Target: nucleotidyltransferase domain-containing protein from Bacteroidales, possibly a single domain of it: MDRRTLTRDEALELVRKYKRVISARFDVEPKVMMFGSYSKGYANPDSDIDVAVIVPTYGDSKFEISKKLWRDVREVSFLIEPVLMAEDRQSPLYHDVMRTGVAV

Starting nanobody binder, numbered sequentially like the target: QVQLVETGGGLVQAGGSLRLSCAASGSTSSIRRTGWFRQAPGKEREFVATIVWIFGLTYYADSVKGRFTISRDNGKNMVYLQMHSLKPEDTAIYYCAARSVDLSLTFRRTKYWGQGTQVTVSS

Computed backbone of the complex, before any changes:
């Protein structure tokens, strides 16, 4: 496997593929945003691709949904680190992602 | 802060088995996944296996699938790499790495590395 740092565009393409893979699990397509080092410009070869998966709500199902999101990483790249977020439970991280992240 | 210590490396004949252990200490509640990487002389460090702590999900490099198993002790901060059917090309320094999430105002995600343990597979 190539150990060089992905370009931002290469990372975004992986995030787009990930969005396509996970979208089948949702009745309403989630908002998917790349954040972290690839979004902010300090990625290195060891960096993960941080991906926010934002839904209107997950209710009591955060654990089950998160597990499926992690399972789907296998279909795309082990570099992906998914984070489930909800519009009805906005956190400081959610606000940072919305401010600095890149939507796909 | 997370500290990682690998043990279990050594010399083994081809076809043999070893089990590596990675002990995590410090702020371990922030760890989301742990992985094993290896680096042979003159080569770049390469991914071997990873386990997602909360879900127990595992991922392997193609070169080790079916021969290596990553596992975690749920009650302890221990991650293991069980290696079977070892080949001379598995010779490397094996590193444990942990990815933690800092939910502070910086939102920094940090990767921590152990010191490494030598695995040598003789023909």
């Amino acid at each position: 496997m190539d150990r060089r740092t992905l370009t931002r565009d290469e990372a975004l393409e992986l995030v787009r593929k990930y969005k396509r893979v996970i979208s089948a699990r949702f009745d309403v397509e989630p908002k998917v945003m790349m954040f972290g080092s690839y979004s902010k410009g300090y990625a290195n070869p060891d960096s993960d691709i941080d991906v926010a998966v934002i839904v209107p709500t997950y209710g009591d199902s955060k654990f089950e949904i998160s597990k499926k999101l992690w399972r789907d990483v296998r279909e795309v790249s082990f570099l992906i680190e998914p984070v489930l977020m909800a519009e009805d439970r906005q956190s400081p991280l959610y606000h940072d992602v919305m401010r600095t992240g890149v939507a796909v | 802060q997370v500290q990682l210590v690998e043990t279990g490396g050594g010399l083994v004949q081809a076809g043999g088995s070893l089990r590596l252990s990675c002990a995590a200490s410090g702020s371990t509640s922030s760890i989301r996944r742990t992985g094993w990487f290896r680096q042979a002389p003159g080569k770049e460090r390469e991914f071997v296996a990873t386990i997602v702590w909360i879900f127990g999900l595992t991922y392997y490099a193609d070169s080790v699938k079916g021969r290596f198993t990553i596992s975690r002790d749920n009650g302890k901060n221990m991650v293991y790499l069980q290696m079977h059917s070892l080949k001379p090309e598995d010779t490397a320094i094996y590193y444990c790495a942990a990815r933690s999430v800092d939910l502070s105002l910086t939102f920094r995600r940090t990767k921590y590395w152990g010191q490494g343990t030598q695995v040598t597979v003789s023909s």

All structures and binding effects described here came from computation rather than measurement.

## Step 1: F55Y and Y59K

In the binder's CDR2, F55 had packed against the target's helical residues F63, S66, K67 and W70, and Y59 against R74. With F55Y and Y59K, the predicted hold was looser than that of the starting design, which remained the baseline. No reliable pose emerged, and neither replacement could be blamed individually.

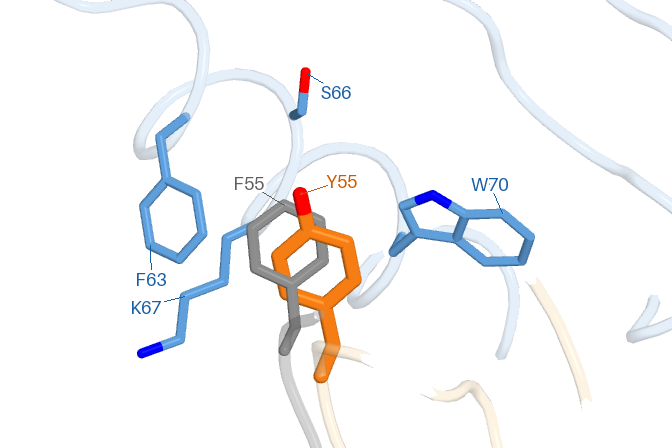
F55Y beside target F63, S66, K67 and W70, with the old side chain gray, the new one orange and target residues blue. The close-ups each come from a single predicted structure, whose polar contacts are dashed; the text goes by what most predictions agree on, which may be fewer bonds.

## Step 2: L57K and F107Q

Binder L57 (CDR2) had rested on target K67, W70 and R71, and F107 (CDR3) on P92, L93 and D96. According to the prediction, the L57K/F107Q variant bound far worse than the baseline. Its placement was uncertain. Lysine may have been repelled by the basic target helix, but its effect was not isolated.

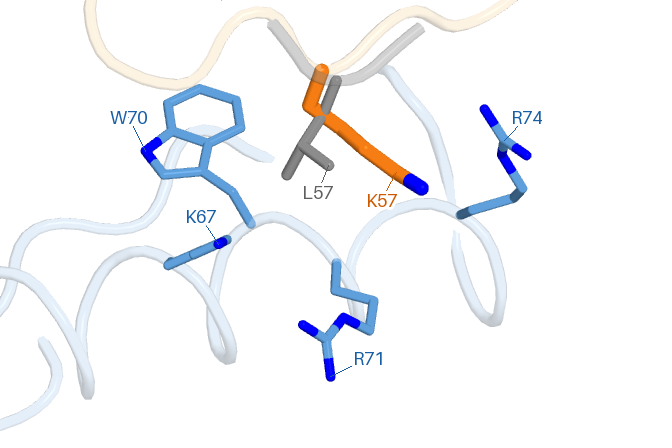
L57K with target K67, W70, R71 and R74.

## Step 3: L57D

L57D put an acid in place of the leucine lying against target K67, W70 and R71. The binder bearing it was predicted to stick worse than the baseline. D57 formed salt bridges with target R71 and R74, but these apparently did not repay the lost hydrophobic packing. Binder R33 also lost its salt bridge to target D48.

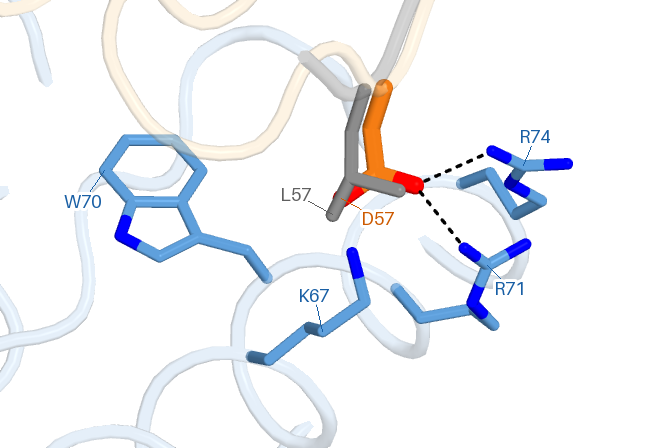
L57D with target K67, W70, R71 and R74.

## Step 4: T106S

Binder T106, in CDR3, had no persistent target contact. When T106S was applied, predicted binding stayed essentially flat, and the baseline stood. Serine only grazed target K40, so the missing methyl group probably mattered little.

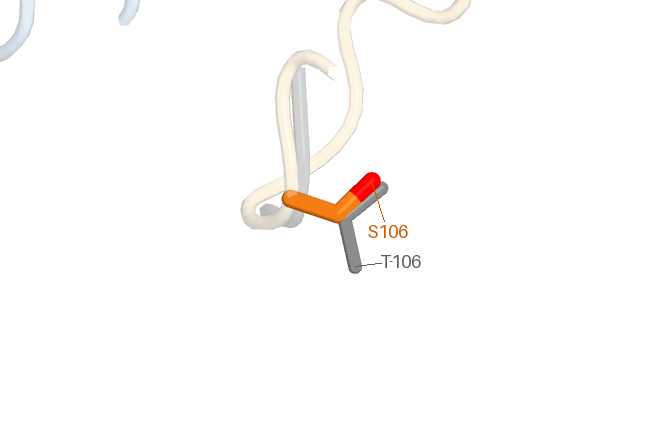
T106S, with no target residue near enough to draw.

## Step 5: F107W

F107W enlarged the binder ring that lay against target P92, L93 and D96. The modelled hold was neither appreciably tighter nor looser, and the replacement was not kept. Tryptophan packed only on L93, suggesting that extra aromatic surface had little to offer here.

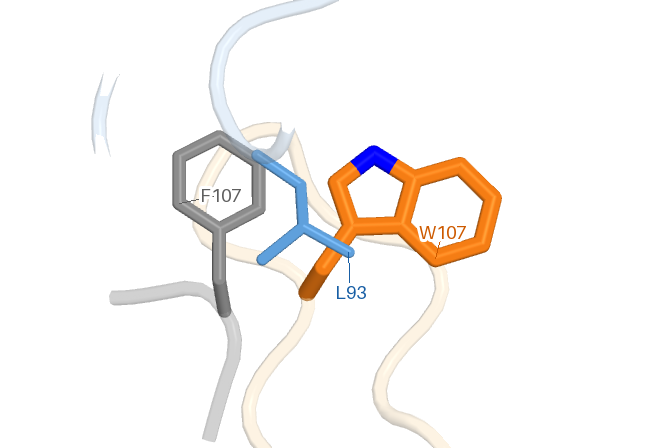
F107W near target L93, with the old binder superimposed on the new pose.

## Step 6: K111F

Binder K111, in CDR3, had only brushed target D46. The K111F variant was predicted to bind much like the baseline, which was retained. Phenylalanine packed on D46, while binder R45 lost its salt bridge to that residue, so gains and losses may have cancelled.

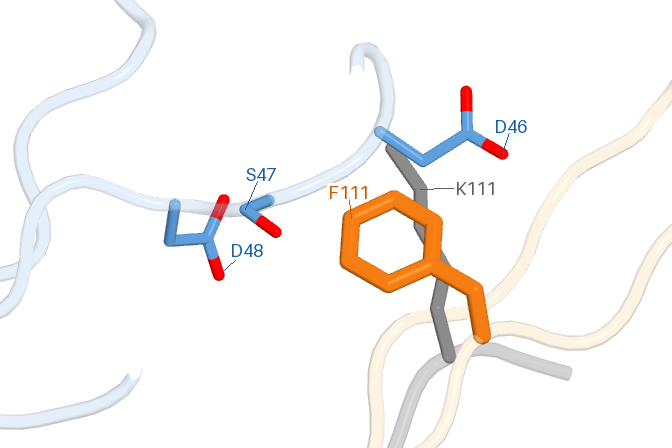
K111F with target D46, S47 and D48.

## Step 7: F55L and R109K

Binder F55 had covered target F63, S66, K67 and W70, while R109 (CDR3) had packed on F35 and D50 and formed salt bridges with D50 and E81. The binder bearing F55L and R109K stuck worse than the baseline in the prediction. K109 paired with target D48, D50 and E81, whereas L55 reached only K67 and R71. With the positive charge preserved, the lost ring was the likelier cause.

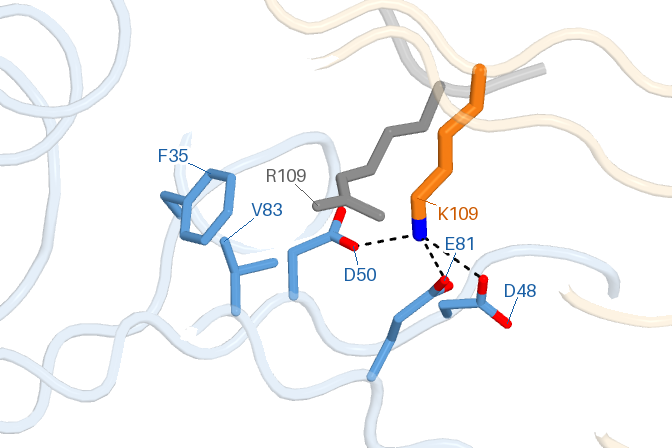
R109K with target F35, D48, D50, E81 and V83.

## Step 8: F55L and F107W

These replacements changed the binder's rings at the target's F63–W70 stretch and its P92/L93 patch, respectively. With both applied, predicted binding fell far below the baseline. No dependable pose was found. Since F107W alone had been neutral, suspicion fell on F55L or the combination.

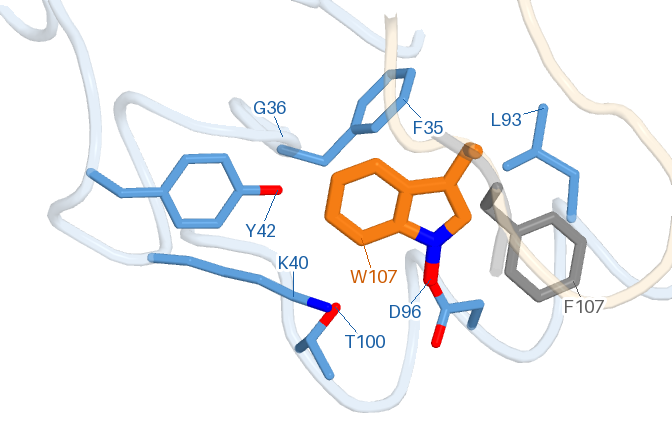
F107W with target F35, G36, K40, Y42, L93, D96 and T100.

## Step 9: F107G

F107G removed the binder side chain that touched target P92, L93 and D96. The predicted hold became tighter, and this design became the baseline. Glycine made no lasting contact, but binder L105 now packed on target P92. The contacts did not fully explain the gain; glycine may have let CDR3 settle more comfortably.

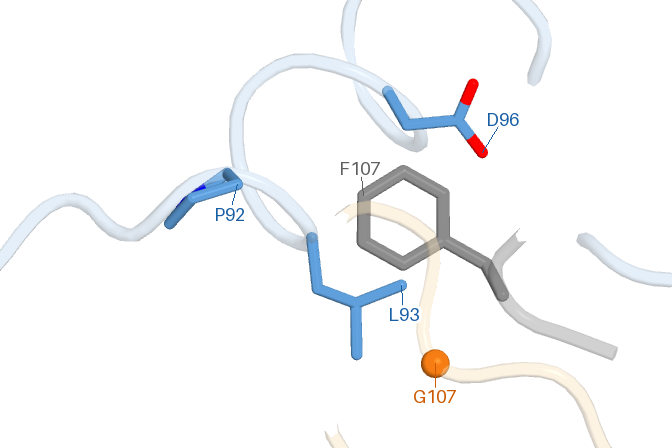
F107G with target P92, L93 and D96.

## Step 10: R32Y and I54L

Binder R32 (CDR1) had scarcely reached target E81, and I54 (CDR2) had packed on F63. According to the prediction, the R32Y/I54L variant bound about as well as the baseline, and neither replacement was kept. Y32 packed on target W70 and E81 and hydrogen-bonded to E81, while L54 still met F63. Losses elsewhere, including binder R109's salt bridge to target D50, may have offset the additions.

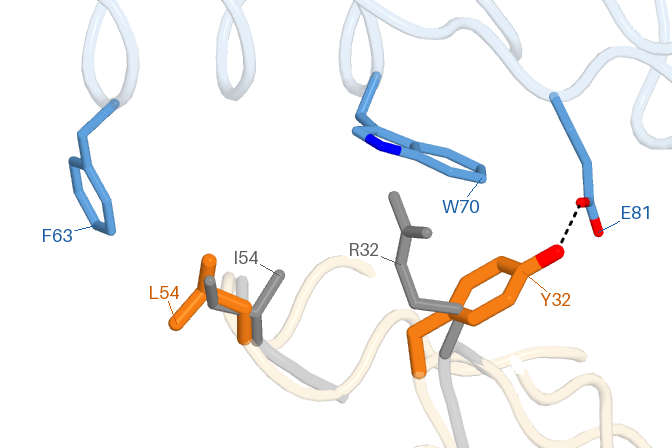
R32Y and I54L with target F63, W70 and E81.

## Step 11: Y59S

In the baseline, binder Y59 had hydrogen-bonded to the backbone of target W70 and packed on V73, R74 and F78. The binder bearing Y59S was expected to stick about as well, and tyrosine stayed. Serine made only a glancing contact with R74. Binder R33 gained a hydrogen bond to the backbone of target I80, but the contacts did not clearly explain this tolerance.

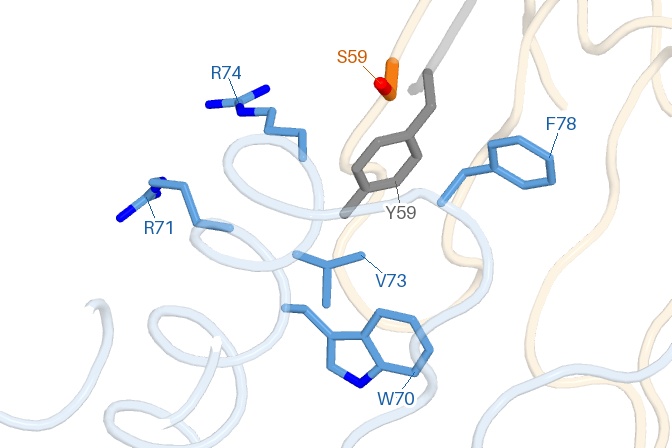
Y59S with target W70, R71, V73, R74 and F78.

## Step 12: L57I and L103P

Binder L57 had packed on target W70 and R71, while L103 (CDR3) had no stable contact. With L57I and L103P applied, predicted binding went up, and both entered the baseline. I57 kept the same partners, P103 made no steady contact, and binder R33 gained a hydrogen bond to target I80's backbone. A better isoleucine fit or a stiffer loop could have helped, but the two were not separated.

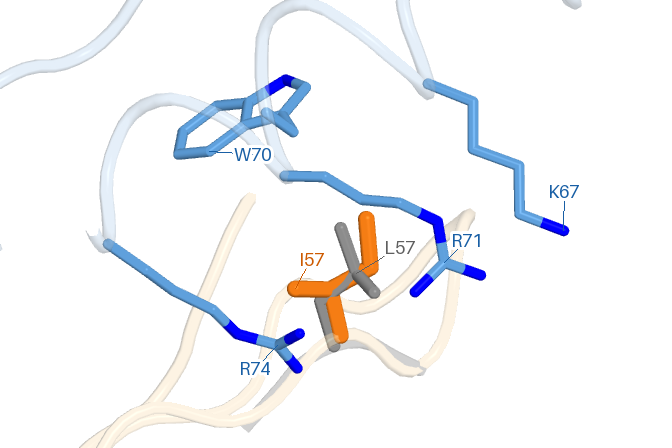
L57I with target K67, W70, R71 and R74.

## Step 13: F55D and Y59M

Binder F55 had covered target F63, S66, K67 and W70; Y59 had touched V73, R74 and the W70 backbone. With F55D and Y59M, the computed hold was looser than the baseline's. D55 packed on target K67 and formed a salt bridge with R71, but left F63 and W70. M59 packed on V73, R74 and F78 without the hydrogen bond. Given the earlier tolerance of Y59S, losing F55's ring probably cost more.

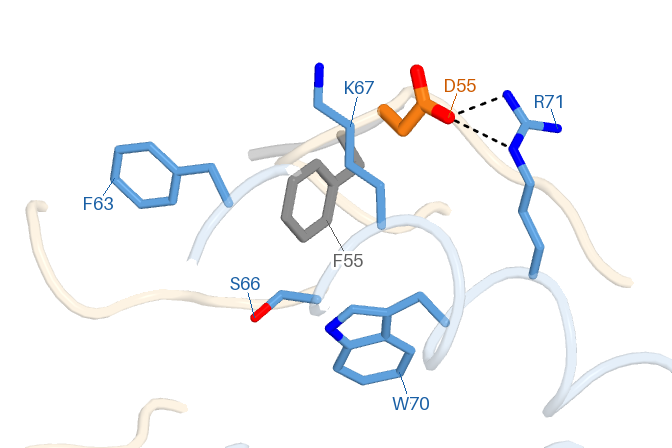
F55D with target F63, S66, K67, W70 and R71.

## Step 14: R32I

R32I replaced the binder arginine at the fringe of target E81. This variant was predicted to bind better and became the baseline. I32 packed on target W70 and E81, and neighbouring binder R33 gained a salt bridge to E81. Tyrosine had produced similar contacts without a net gain, so isoleucine's compact shape may have mattered, although I54L clouded that comparison.

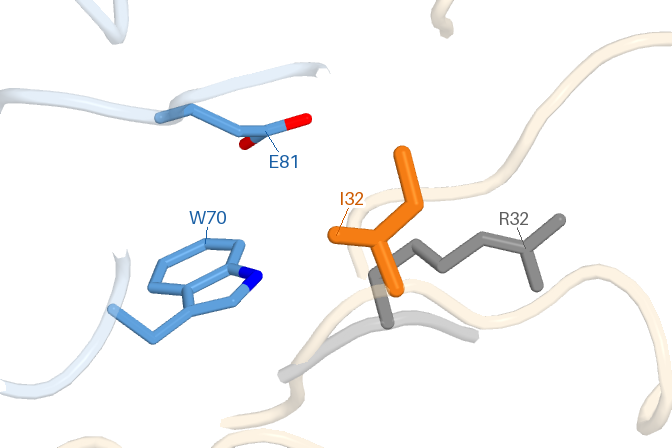
R32I with target W70 and E81.

## Step 15: F55L

F55L alone replaced the binder ring spanning target F63, S66, K67 and W70. The binder bearing it was predicted to stick worse than the baseline. Leucine retained K67 and W70 but lost F63 and S66. Hydrophobicity alone was evidently insufficient, and the site seemed to need phenylalanine's broad, flat face.

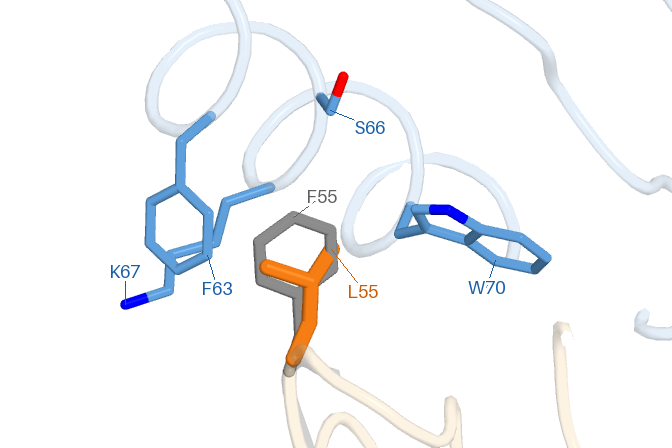
F55L with target F63, S66, K67 and W70.

## Step 16: K111Y

Binder K111 had by now acquired a salt bridge to target D48 and a hydrogen bond to the D46 backbone. When K111Y was applied, predicted binding went down from the baseline. Tyrosine packed on and hydrogen-bonded to D48, but could not pair charges with it, and binder R33 lost its salt bridge to target E81. K111F had probably been tolerated because the lysine was then hardly engaged.

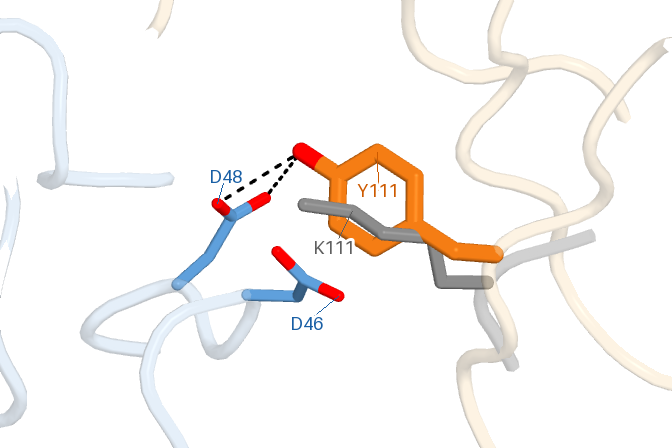
K111Y with target D46 and D48.

## Step 17: R109E

R109E reversed the charge of a binder residue paired with target E81. The predicted hold was looser than the baseline's. E109 hydrogen-bonded to target S37 and packed on S47, while both its own position and binder R33 lost their salt bridges to E81. The target's acidic cluster probably repelled the added negative charge.

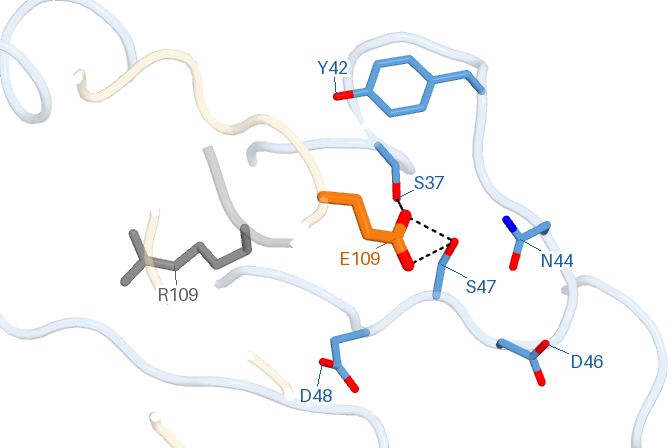
R109E with target S37, Y42, N44, D46, S47 and D48, with the old binder superimposed on the new pose.

## What the target favored

The best design came from step 14 and carried R32I, L57I, L103P and F107G. It was predicted to bind far better than the starting nanobody, with a confidently modelled interface.

Final sequence: QVQLVETGGGLVQAGGSLRLSCAASGSTSSIIRTGWFRQAPGKEREFVATIVWIFGITYYADSVKGRFTISRDNGKNMVYLQMHSLKPEDTAIYYCAARSVDPSLTGRRTKYWGQGTQVTVSS

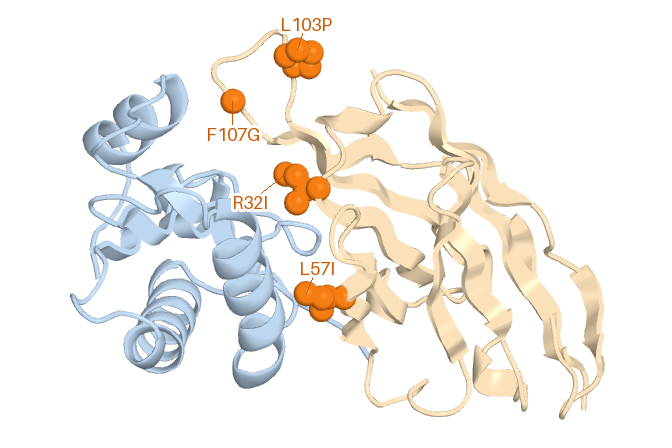
The final complex, with the target pale blue, the binder pale orange and side chains that differ from the start as orange spheres.

The predictions favored hydrophobic coverage of the target helix around W70. Binder position 55 did best with phenylalanine, position 57 with a branched aliphatic side chain and position 32 with isoleucine, while V52 and I54 added packing on target W70 and F63. Binder Y59 tolerated serine despite its many contacts. CDR3 did better with glycine than with an aromatic at 107, and proline at 103 was favored only in company with L57I.

The target's acidic D46, D48, D50 and E81 favored positive partners, supplied by binder R33, R45, R99, R109 and K111. The predictions argued against reversing the charge at 109, removing it from an engaged K111, shrinking F55, or trading hydrophobic packing at 55 or 57 for salt bridges to the basic helix.